Q: The target is a rhodanese-related sulfurtransferase from Rhodobacterales: MLNFMMGRQATASRMSPQEAVTKSKNGEVIVVDVRDHNELMMTGKAEGAVHIPLSVLQMQVNPSSPDFHPALDTSKPIAVYCASGARSSMAAQVFQQHGFDEVHNIGGLGHWQMAGGNIERA

The starting design is a 69-residue minibinder: SELEEAKRIFKKIDKIFDKLFVIVPEAMKGKSKKERNRAYNLMLKIYAIYQKIKNKVLKKVRKKEKEKQ

Predicted structure:
């Protein structure tokens, strides 16, 4: 539990993976998996997560685009993860470009699982 | 095998992109929002091209390996 807090640079008020699991169940956060399709085929994804690969994220998070992903809602917080957190760090920047005011990098799928999050097949 | 060797090479390139996804936003701290967005958009465009190439190559190698079986 504490290892994820100690392994990160201290920044104020960041959503933990545990908080993301709880809030996802209540519909209070949209969890987004930004890994490639093949990675999901091998592992599944976080239960209830929206899957939008980083390579096409720009096109699917613009509310003015016909390709805007129907599961996204700019009024809700976004929690993004990938395999380790690197792609989701960039993904957070992309969401913020498009009017999403609260975006959290919750690391990787493993952090979601260690926090008690369920996995679903894609 | 050719498939496993190709996967190994792309895994190395994937790691380079992972480093860039951390380094580029850090290097762009202090720049205007417009400058940061321009840099991120370019990086993501390059990444999207790379992903298309990677997927095409892996598909070809996977098909070629199946035809030899």
């Amino acid at each position: 539990m504490l290892n994820f807090m100690m392994g990160r640079q201290a920044t104020a008020s960041r959503m933990s993976p545990q908080e993301a699991v709880t809030k996802s169940k209540n519909g209070e956060v949209i969890v987004v998996d930004v890994r490639d399709h093949n990675e999901l085929m091998m592992t599944g994804k976080a239960e209830g997560a929206v899957h939008i690969p980083l390579s096409v994220l720009q096109m699917q998070v613009n509310p003015s685009s016909p390709d805007f992903h129907p599961a996204l809602d700019t009024s809700k917080p976004i929690a993004v993860y990938c395999a380790s957190g690197a792609r989701s760090s960039m993904a957070a920047q992309v969401f913020q470009q498009h009017g999403f005011d609260e975006v959290h990098n919750i690391g990787g799928l493993g952090h979601w699982q260690m926090a008690g999050g369920n996995i679903e097949r894609a | 095998s050719e498939l496993e060797e190709a996967k190994r090479i792309f895994k190395k390139i994937d790691k380079i992109f992972d480093k860039l996804f951390v380094i580029v936003p850090e290097a762009m701290k202090g720049k205007s929002k417009k400058e940061r967005n321009r840099a991120y958009n370019l990086m993501l465009k390059i990444y999207a091209i790379y992903q298309k190439i990677k997927n095409k190559v892996l598909k070809k190698v996977r098909k070629k390996e199946k035809e030899k079986q």

How does it sit on the target?

A: Every structure and binding outcome here comes from prediction, not measurement. On the binder's first helix, Asp18 and Val22 touch target Ala86, Phe21 lies against Leu54, Arg87 and Met90, and Pro25 meets Met90. On its second helix, Tyr40, Met43 and Leu44 also gather around target Met90, while Tyr47, Ala48 and Gln51 cover target Ser55. Binder Asn37 and Asn41 hydrogen-bond to target Gln97, and Asn41 also to Gln58. This design is the initial baseline.

Q: Binder Val22, on the first helix, touches target Ala86. How would you characterise the effect of Val22 to Leu?

A: Favourable: predicted binding improves, and this mutant becomes the baseline. Leu22 still touches Ala86, and binder Gln51 gains a hydrogen bond to target Asp36. The longer side chain may fill the space beside the small alanine better.

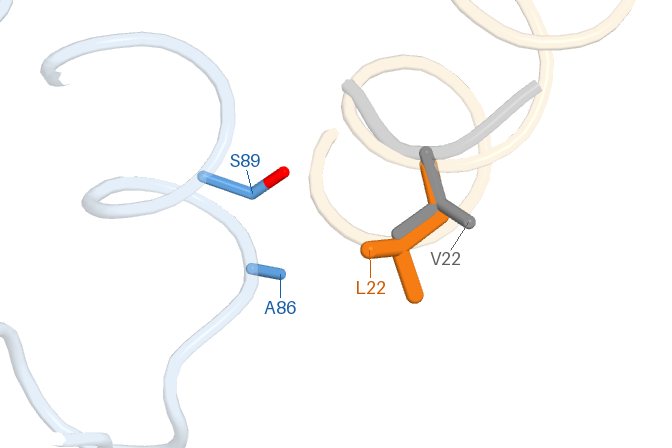
Val22 to Leu, with the old side chain in gray, the new one in orange, and target Ala86 and Ser89 in blue. Here and below, any dashes link polar atoms that lie close in one sampled model; some don't hold up in repeat predictions, and the text doesn't count them.

Q: On the binder's second helix, Asn37 hydrogen-bonds to target Gln97, and Leu44 rests against target Leu54, Gln58 and Met90. Would a mutant with Asn37 to Thr and Leu44 to Tyr outcompete the baseline?

A: No, it is predicted to lose by a wide margin, and no reliable binding arrangement emerges. Tyrosine may be too bulky for leucine's place, but the two replacements cannot be judged separately.

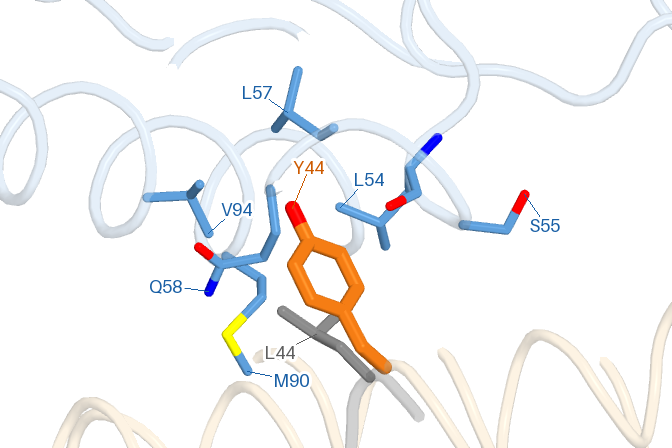
Leu44 to Tyr, with target residues including Leu54, Gln58, Met90 and Val94.

Q: Binder Tyr47, on the second helix, covers target Leu54 and Ser55. If we swap in Tyr47 to Leu, does the binder hold on any differently?

A: Yes, it is expected to lose much of its hold. Its placement becomes uncertain, perhaps because leucine cannot match the reach and broad face of the ring.

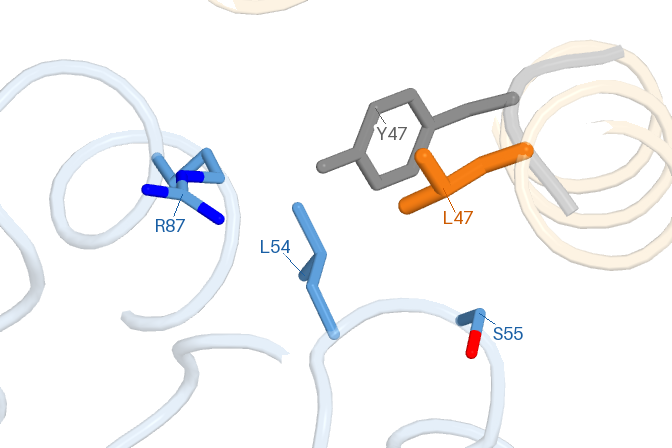
Tyr47 to Leu beside target Leu54, Ser55 and Arg87.

Q: Neighbouring binder Ala48 also touches target Ser55. Is the Ala48 to Val mutant a poorer binder than the baseline?

A: Yes, a poorer binder as modelled. Val48 still meets Ser55, and binder Asn41 gains a hydrogen bond to target Gln97, but binder Gln51 loses its bond to target Asp36. The branched side chain may nudge a closely fitting helix out of position.

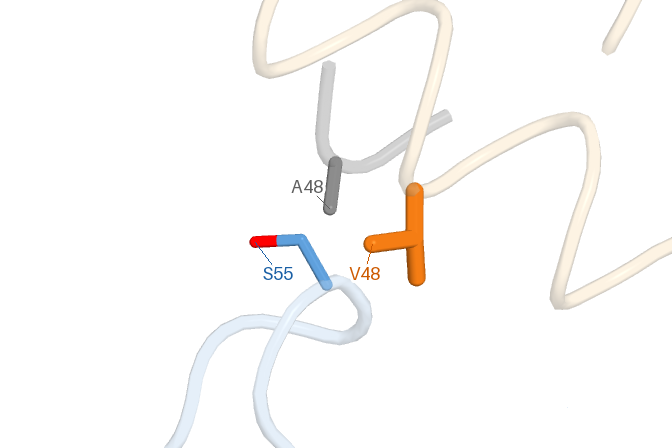
Ala48 to Val next to target Ser55.

Q: Binder Gln51, a turn further along, hydrogen-bonds to target Asp36. Is binding increased, decreased or unchanged by Gln51 to Val?

A: Increased, by prediction, so Val51 joins Leu22 in the baseline. Valine settles against target Ser55, and binder Lys54 now forms a salt bridge with Asp36. That charge pair and the added packing seem to outweigh the lost hydrogen bond.

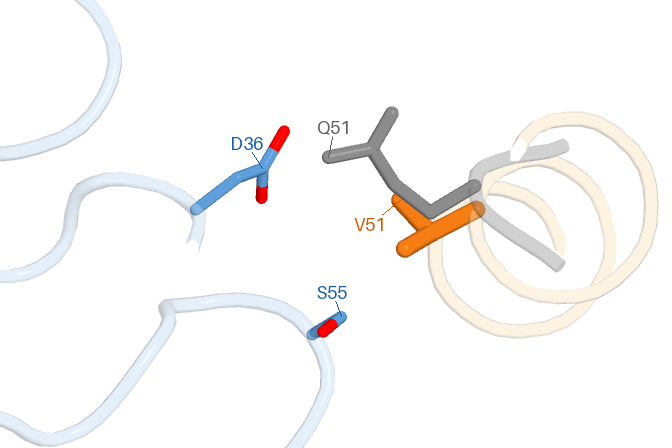
Gln51 to Val with target Asp36 and Ser55.

Q: Binder Phe21 contacts target Leu54, Ala86, Arg87 and Met90, while binder Asn37 bonds to Gln97. In deciding what to keep, should we expect Phe21 to Val plus Asn37 to Ser to bind worse?

A: Yes, the prediction is far worse than the baseline, with no dependable bound structure. Removing the large ring probably leaves a hollow in the interface, though the shorter serine may contribute too.

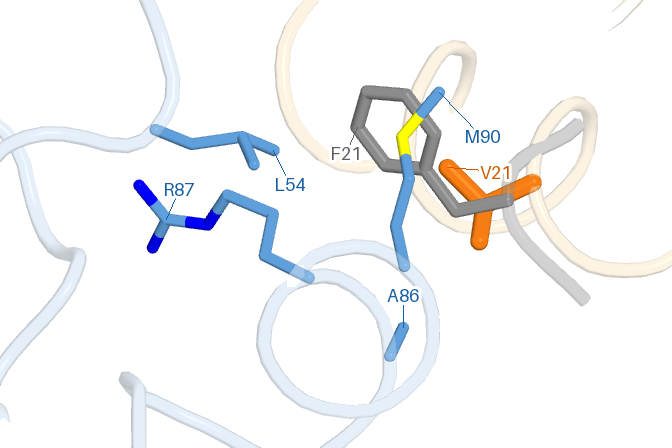
Phe21 to Val among target Leu54, Ala86, Arg87 and Met90.

Q: Binder Asn37 pairs with target Gln97, and binder Lys54, further along the second helix, with target Asp36. What is the effect of Asn37 to Gln with Lys54 to His?

A: Unfavourable: computed binding suffers greatly, and the mutant cannot be placed with confidence. Histidine is shorter than lysine and mostly uncharged, so a lost salt bridge is a plausible cause, but neither replacement is isolated here.

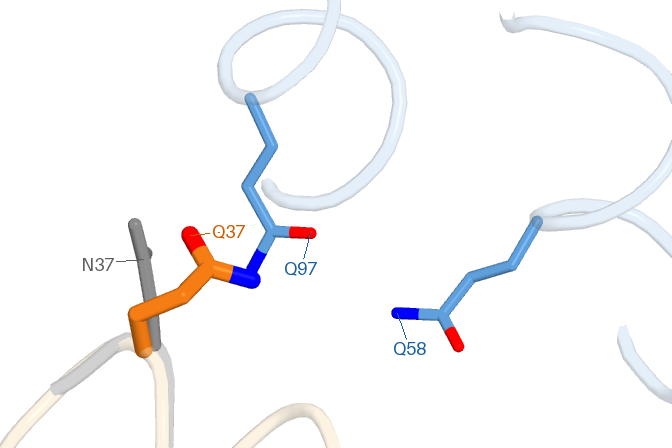
Asn37 to Gln, laid onto the earlier design's pose, with target Gln58 and Gln97.

Q: Binder Tyr40, on the second helix, lies against target Met90 and Gln93. Would Tyr40 to Leu, combined with Lys54 to His at the salt bridge, outcompete the baseline?

A: No, it is expected to lose heavily. Leu40 touches target Met90 and Val94 but not Gln93, and His54 finds no lasting partner. Either the missing ring or the missing charge pair could account for the drop, or both.

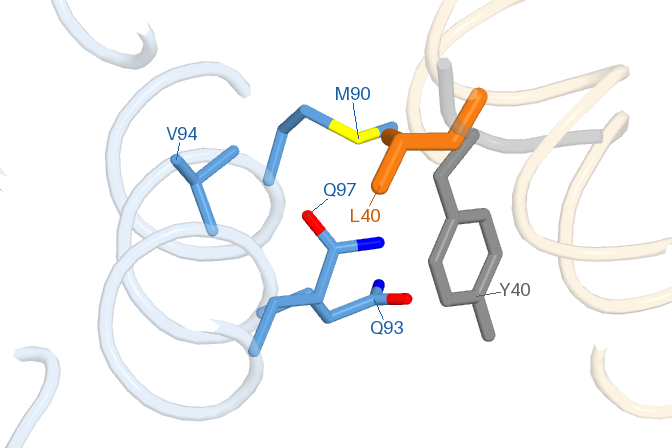
Tyr40 to Leu near target Met90, Gln93, Val94 and Gln97.

Q: Binder Asn41 hydrogen-bonds to target Gln58, and Tyr47 on the same helix covers target Leu54 and Ser55. Does swapping in Asn41 to Arg and Tyr47 to Met change the hold?

A: Yes, the predicted hold is much weaker, and the new contacts are too uncertain to describe. A compact hydrogen-bonding group and an aromatic ring disappear together, and either loss could matter.

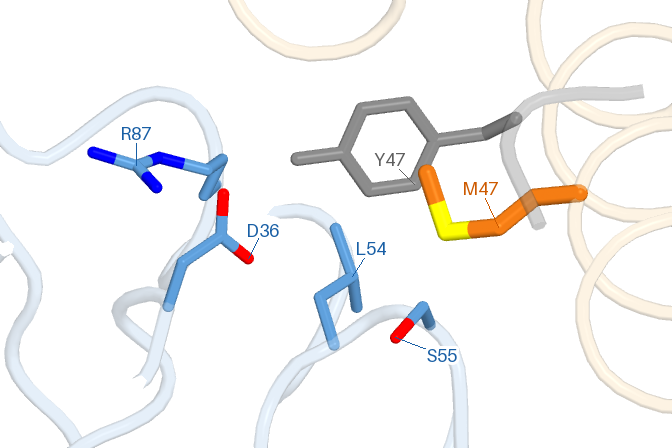
Tyr47 to Met with target Asp36, Leu54, Ser55 and Arg87.

Q: Binder Asn37 both touches and hydrogen-bonds to target Gln97. Does Asn37 to Asp alone make a poorer binder?

A: No, an equivalent binder by prediction, and the baseline keeps Asn37. Asp37 preserves both interactions, probably because it is nearly the same shape and can still accept a hydrogen bond from glutamine.

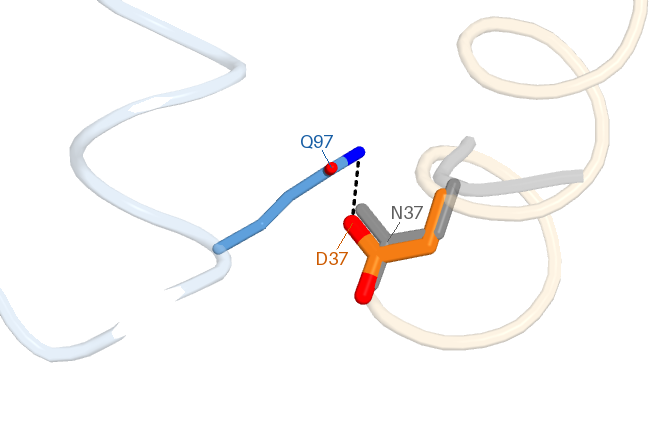
Asn37 to Asp beside target Gln97.

Q: Binder Pro25, on the first helix, touches target Met90. How would you classify binding after Pro25 to Leu?

A: Sharply decreased in the prediction. No trustworthy complex is available to show why, though the larger leucine may lack room among the binder side chains already surrounding Met90.

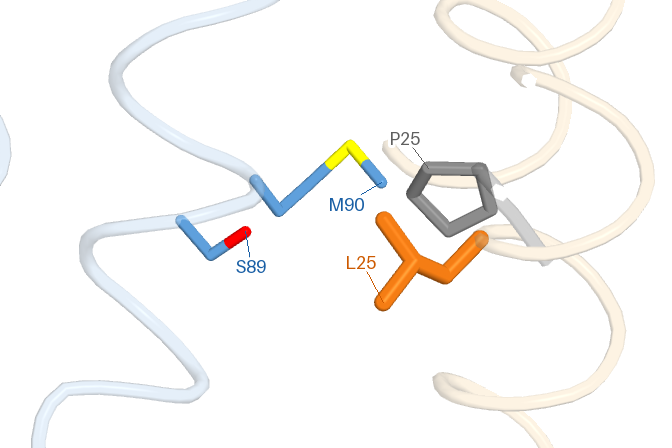
Pro25 to Leu, laid onto the earlier design's pose, with target Ser89 and Met90.

Q: Binder Lys54 makes the salt bridge to target Asp36. Should Lys54 to Asp bind worse than the baseline?

A: Yes, it is predicted to bind far worse. Its position on the target is unresolved, but the likely problem is that an attraction becomes a repulsion between two acidic groups.

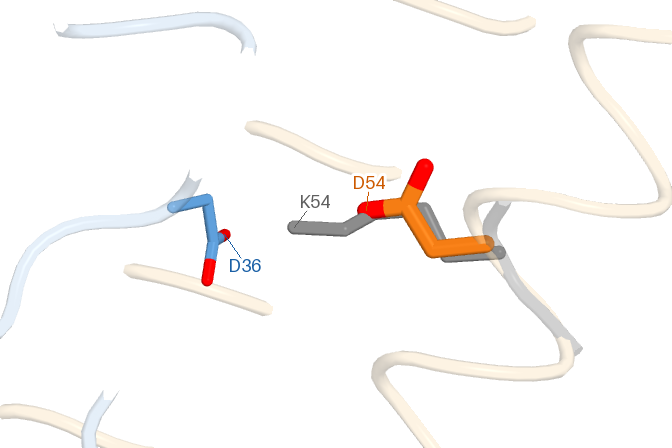
Lys54 to Asp, laid onto the earlier design's pose, with target Asp36.

Q: At that same binder position facing Asp36, how would you characterise Lys54 to Pro?

A: Unfavourable: modelled binding suffers severely, with no convincing fit. Proline offers no charge for the salt bridge and lacks the backbone hydrogen that a helix relies on, so it may also distort the second helix.

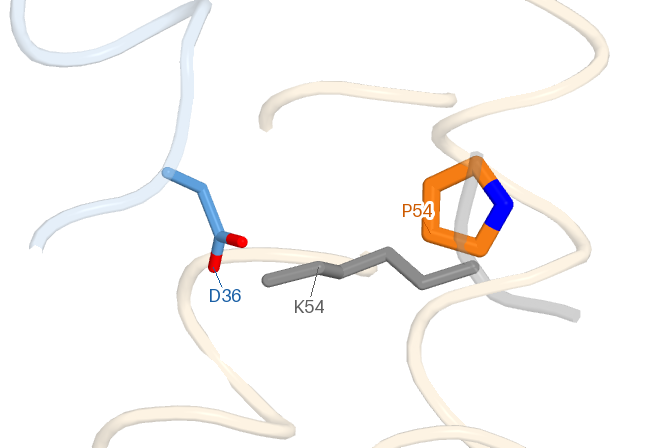
Lys54 to Pro near target Asp36.

Q: Binder Pro25 and Met43 touch target Met90 from different helices. Would Pro25 to Leu together with Met43 to Ala outcompete the baseline?

A: Yes, the prediction is that it would, and both replacements enter the baseline. Leu25 reaches target Ser89, Met90 and Gln93, while Ala43 has no persistent contact with the target. The gain comes even though binder Asp14 now sits near the similarly charged target Asp36. Since Pro25 to Leu alone fares so badly, trimming Met43 probably makes room for the leucine. What Ala43 would do alone is unknown.

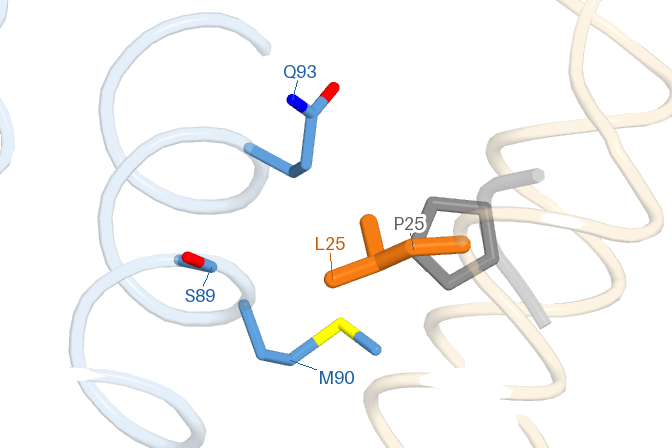
Pro25 to Leu with target Ser89, Met90 and Gln93.

Q: Binder Glu5, on the first helix, and Lys63, on the second, have no regular partners on the target. If we swap in Glu5 to Arg and Lys63 to Glu, is the hold different?

A: Not really; the computed hold is about the same, and neither is kept. Both new residues stay off the interface, which probably explains why reversing their charges matters little.

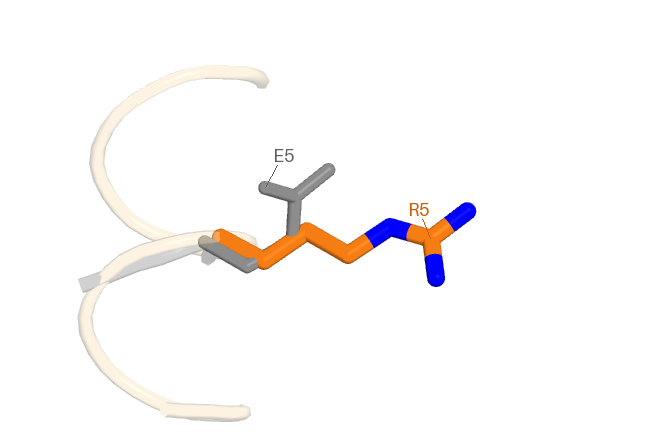
Glu5 to Arg, with no target residue close enough to draw.

Q: Binder Tyr47 still covers target Leu54 and Ser55. Is the mutant with only Tyr47 to Met a poorer binder than the baseline?

A: Yes, a much poorer one by prediction, with no well-defined way of sitting on the target. Neither methionine nor leucine stands in for this tyrosine, suggesting that hydrophobicity is not enough and that the ring, or possibly its hydroxyl, matters.

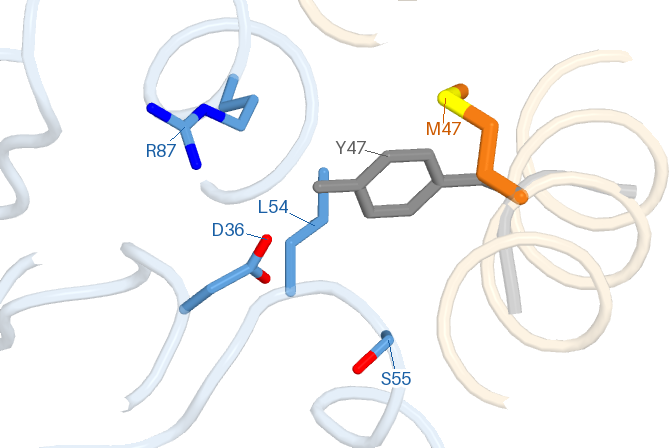
Tyr47 to Met, laid onto the earlier design's pose, with target Asp36, Leu54, Ser55 and Arg87.

Q: Binder Leu25 touches target Ser89, Met90 and Gln93, and binder Tyr40 shares the latter two. How would you classify binding after Leu25 to Phe with Tyr40 to Arg?

A: Greatly decreased, as computed, and the contacts cannot be read reliably. Phenylalanine may overfill the space, and arginine would bring a charge beside the nonpolar Met90, but their effects cannot be separated.

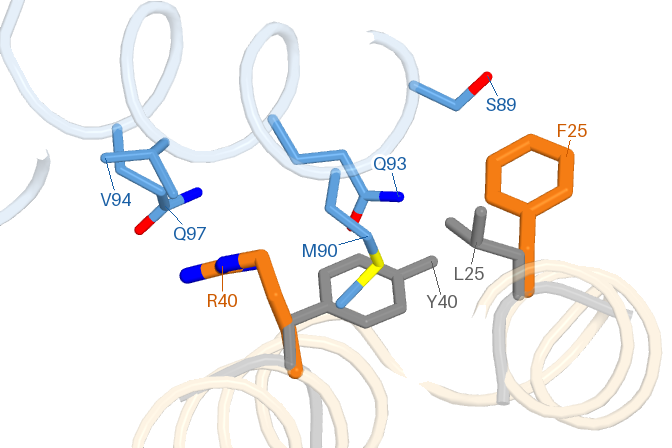
Tyr40 to Arg and Leu25 to Phe, with target residues including Ser89, Met90 and Gln93.

Q: Binder Glu5 lies away from the interface. Should Glu5 to Arg by itself bind worse than the baseline?

A: No, it is expected to bind about the same, and the baseline stands. Arg5 likewise finds no stable partner, so the charge here appears to matter little.

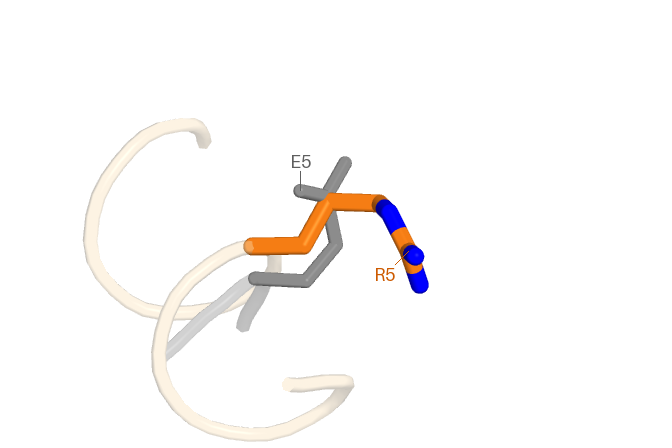
The single replacement Glu5 to Arg, with no target residue near enough to show.

Q: Which design is best overall?

A: The one carrying Val22 to Leu, Pro25 to Leu, Met43 to Ala and Gln51 to Val. It has a confidently modelled interface and is predicted to bind far better than the start.

Its sequence is: SELEEAKRIFKKIDKIFDKLFLIVLEAMKGKSKKERNRAYNLALKIYAIYVKIKNKVLKKVRKKEKEKQ

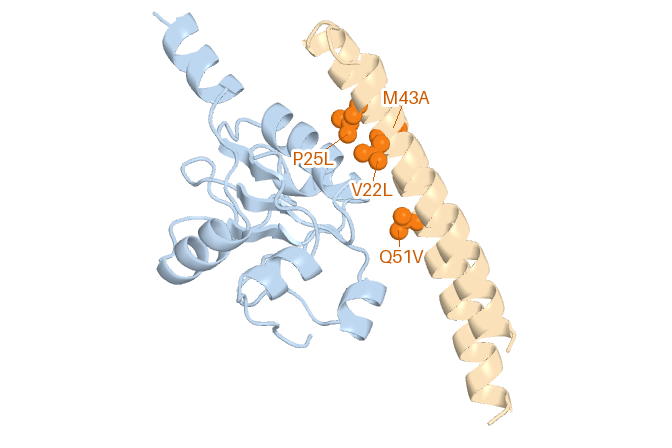
The whole final complex, with the target in pale blue, the binder in pale orange, and side chains that differ from the start as orange spheres.

Q: What does this target want from a binder?

A: The predictions favor a snug nonpolar cover over target Met90 and Leu54, supplied by aromatic side chains at binder positions 21, 40 and 47 and leucines at 25 and 44. The case for Tyr47 is clearest, since Phe21, Tyr40 and Leu44 change only alongside other residues. Leu25 is favored when paired with the small Ala43. Nearby, binder Leu22 suits target Ala86, and binder Val51 suits target Ser55.

Around that patch, they favor complementary polar groups, especially a positive binder Lys54 facing target Asp36. In the final model, binder Asp18 also forms a salt bridge with target Arg87, and binder Asn41 bonds to target Gln58 and Gln97. Either Asn or Asp at binder position 37 serves Gln97.

They argue against an aliphatic replacement for Tyr47, valine at 48, an acid or proline at 54, and leucine at 25 while Met43 remains.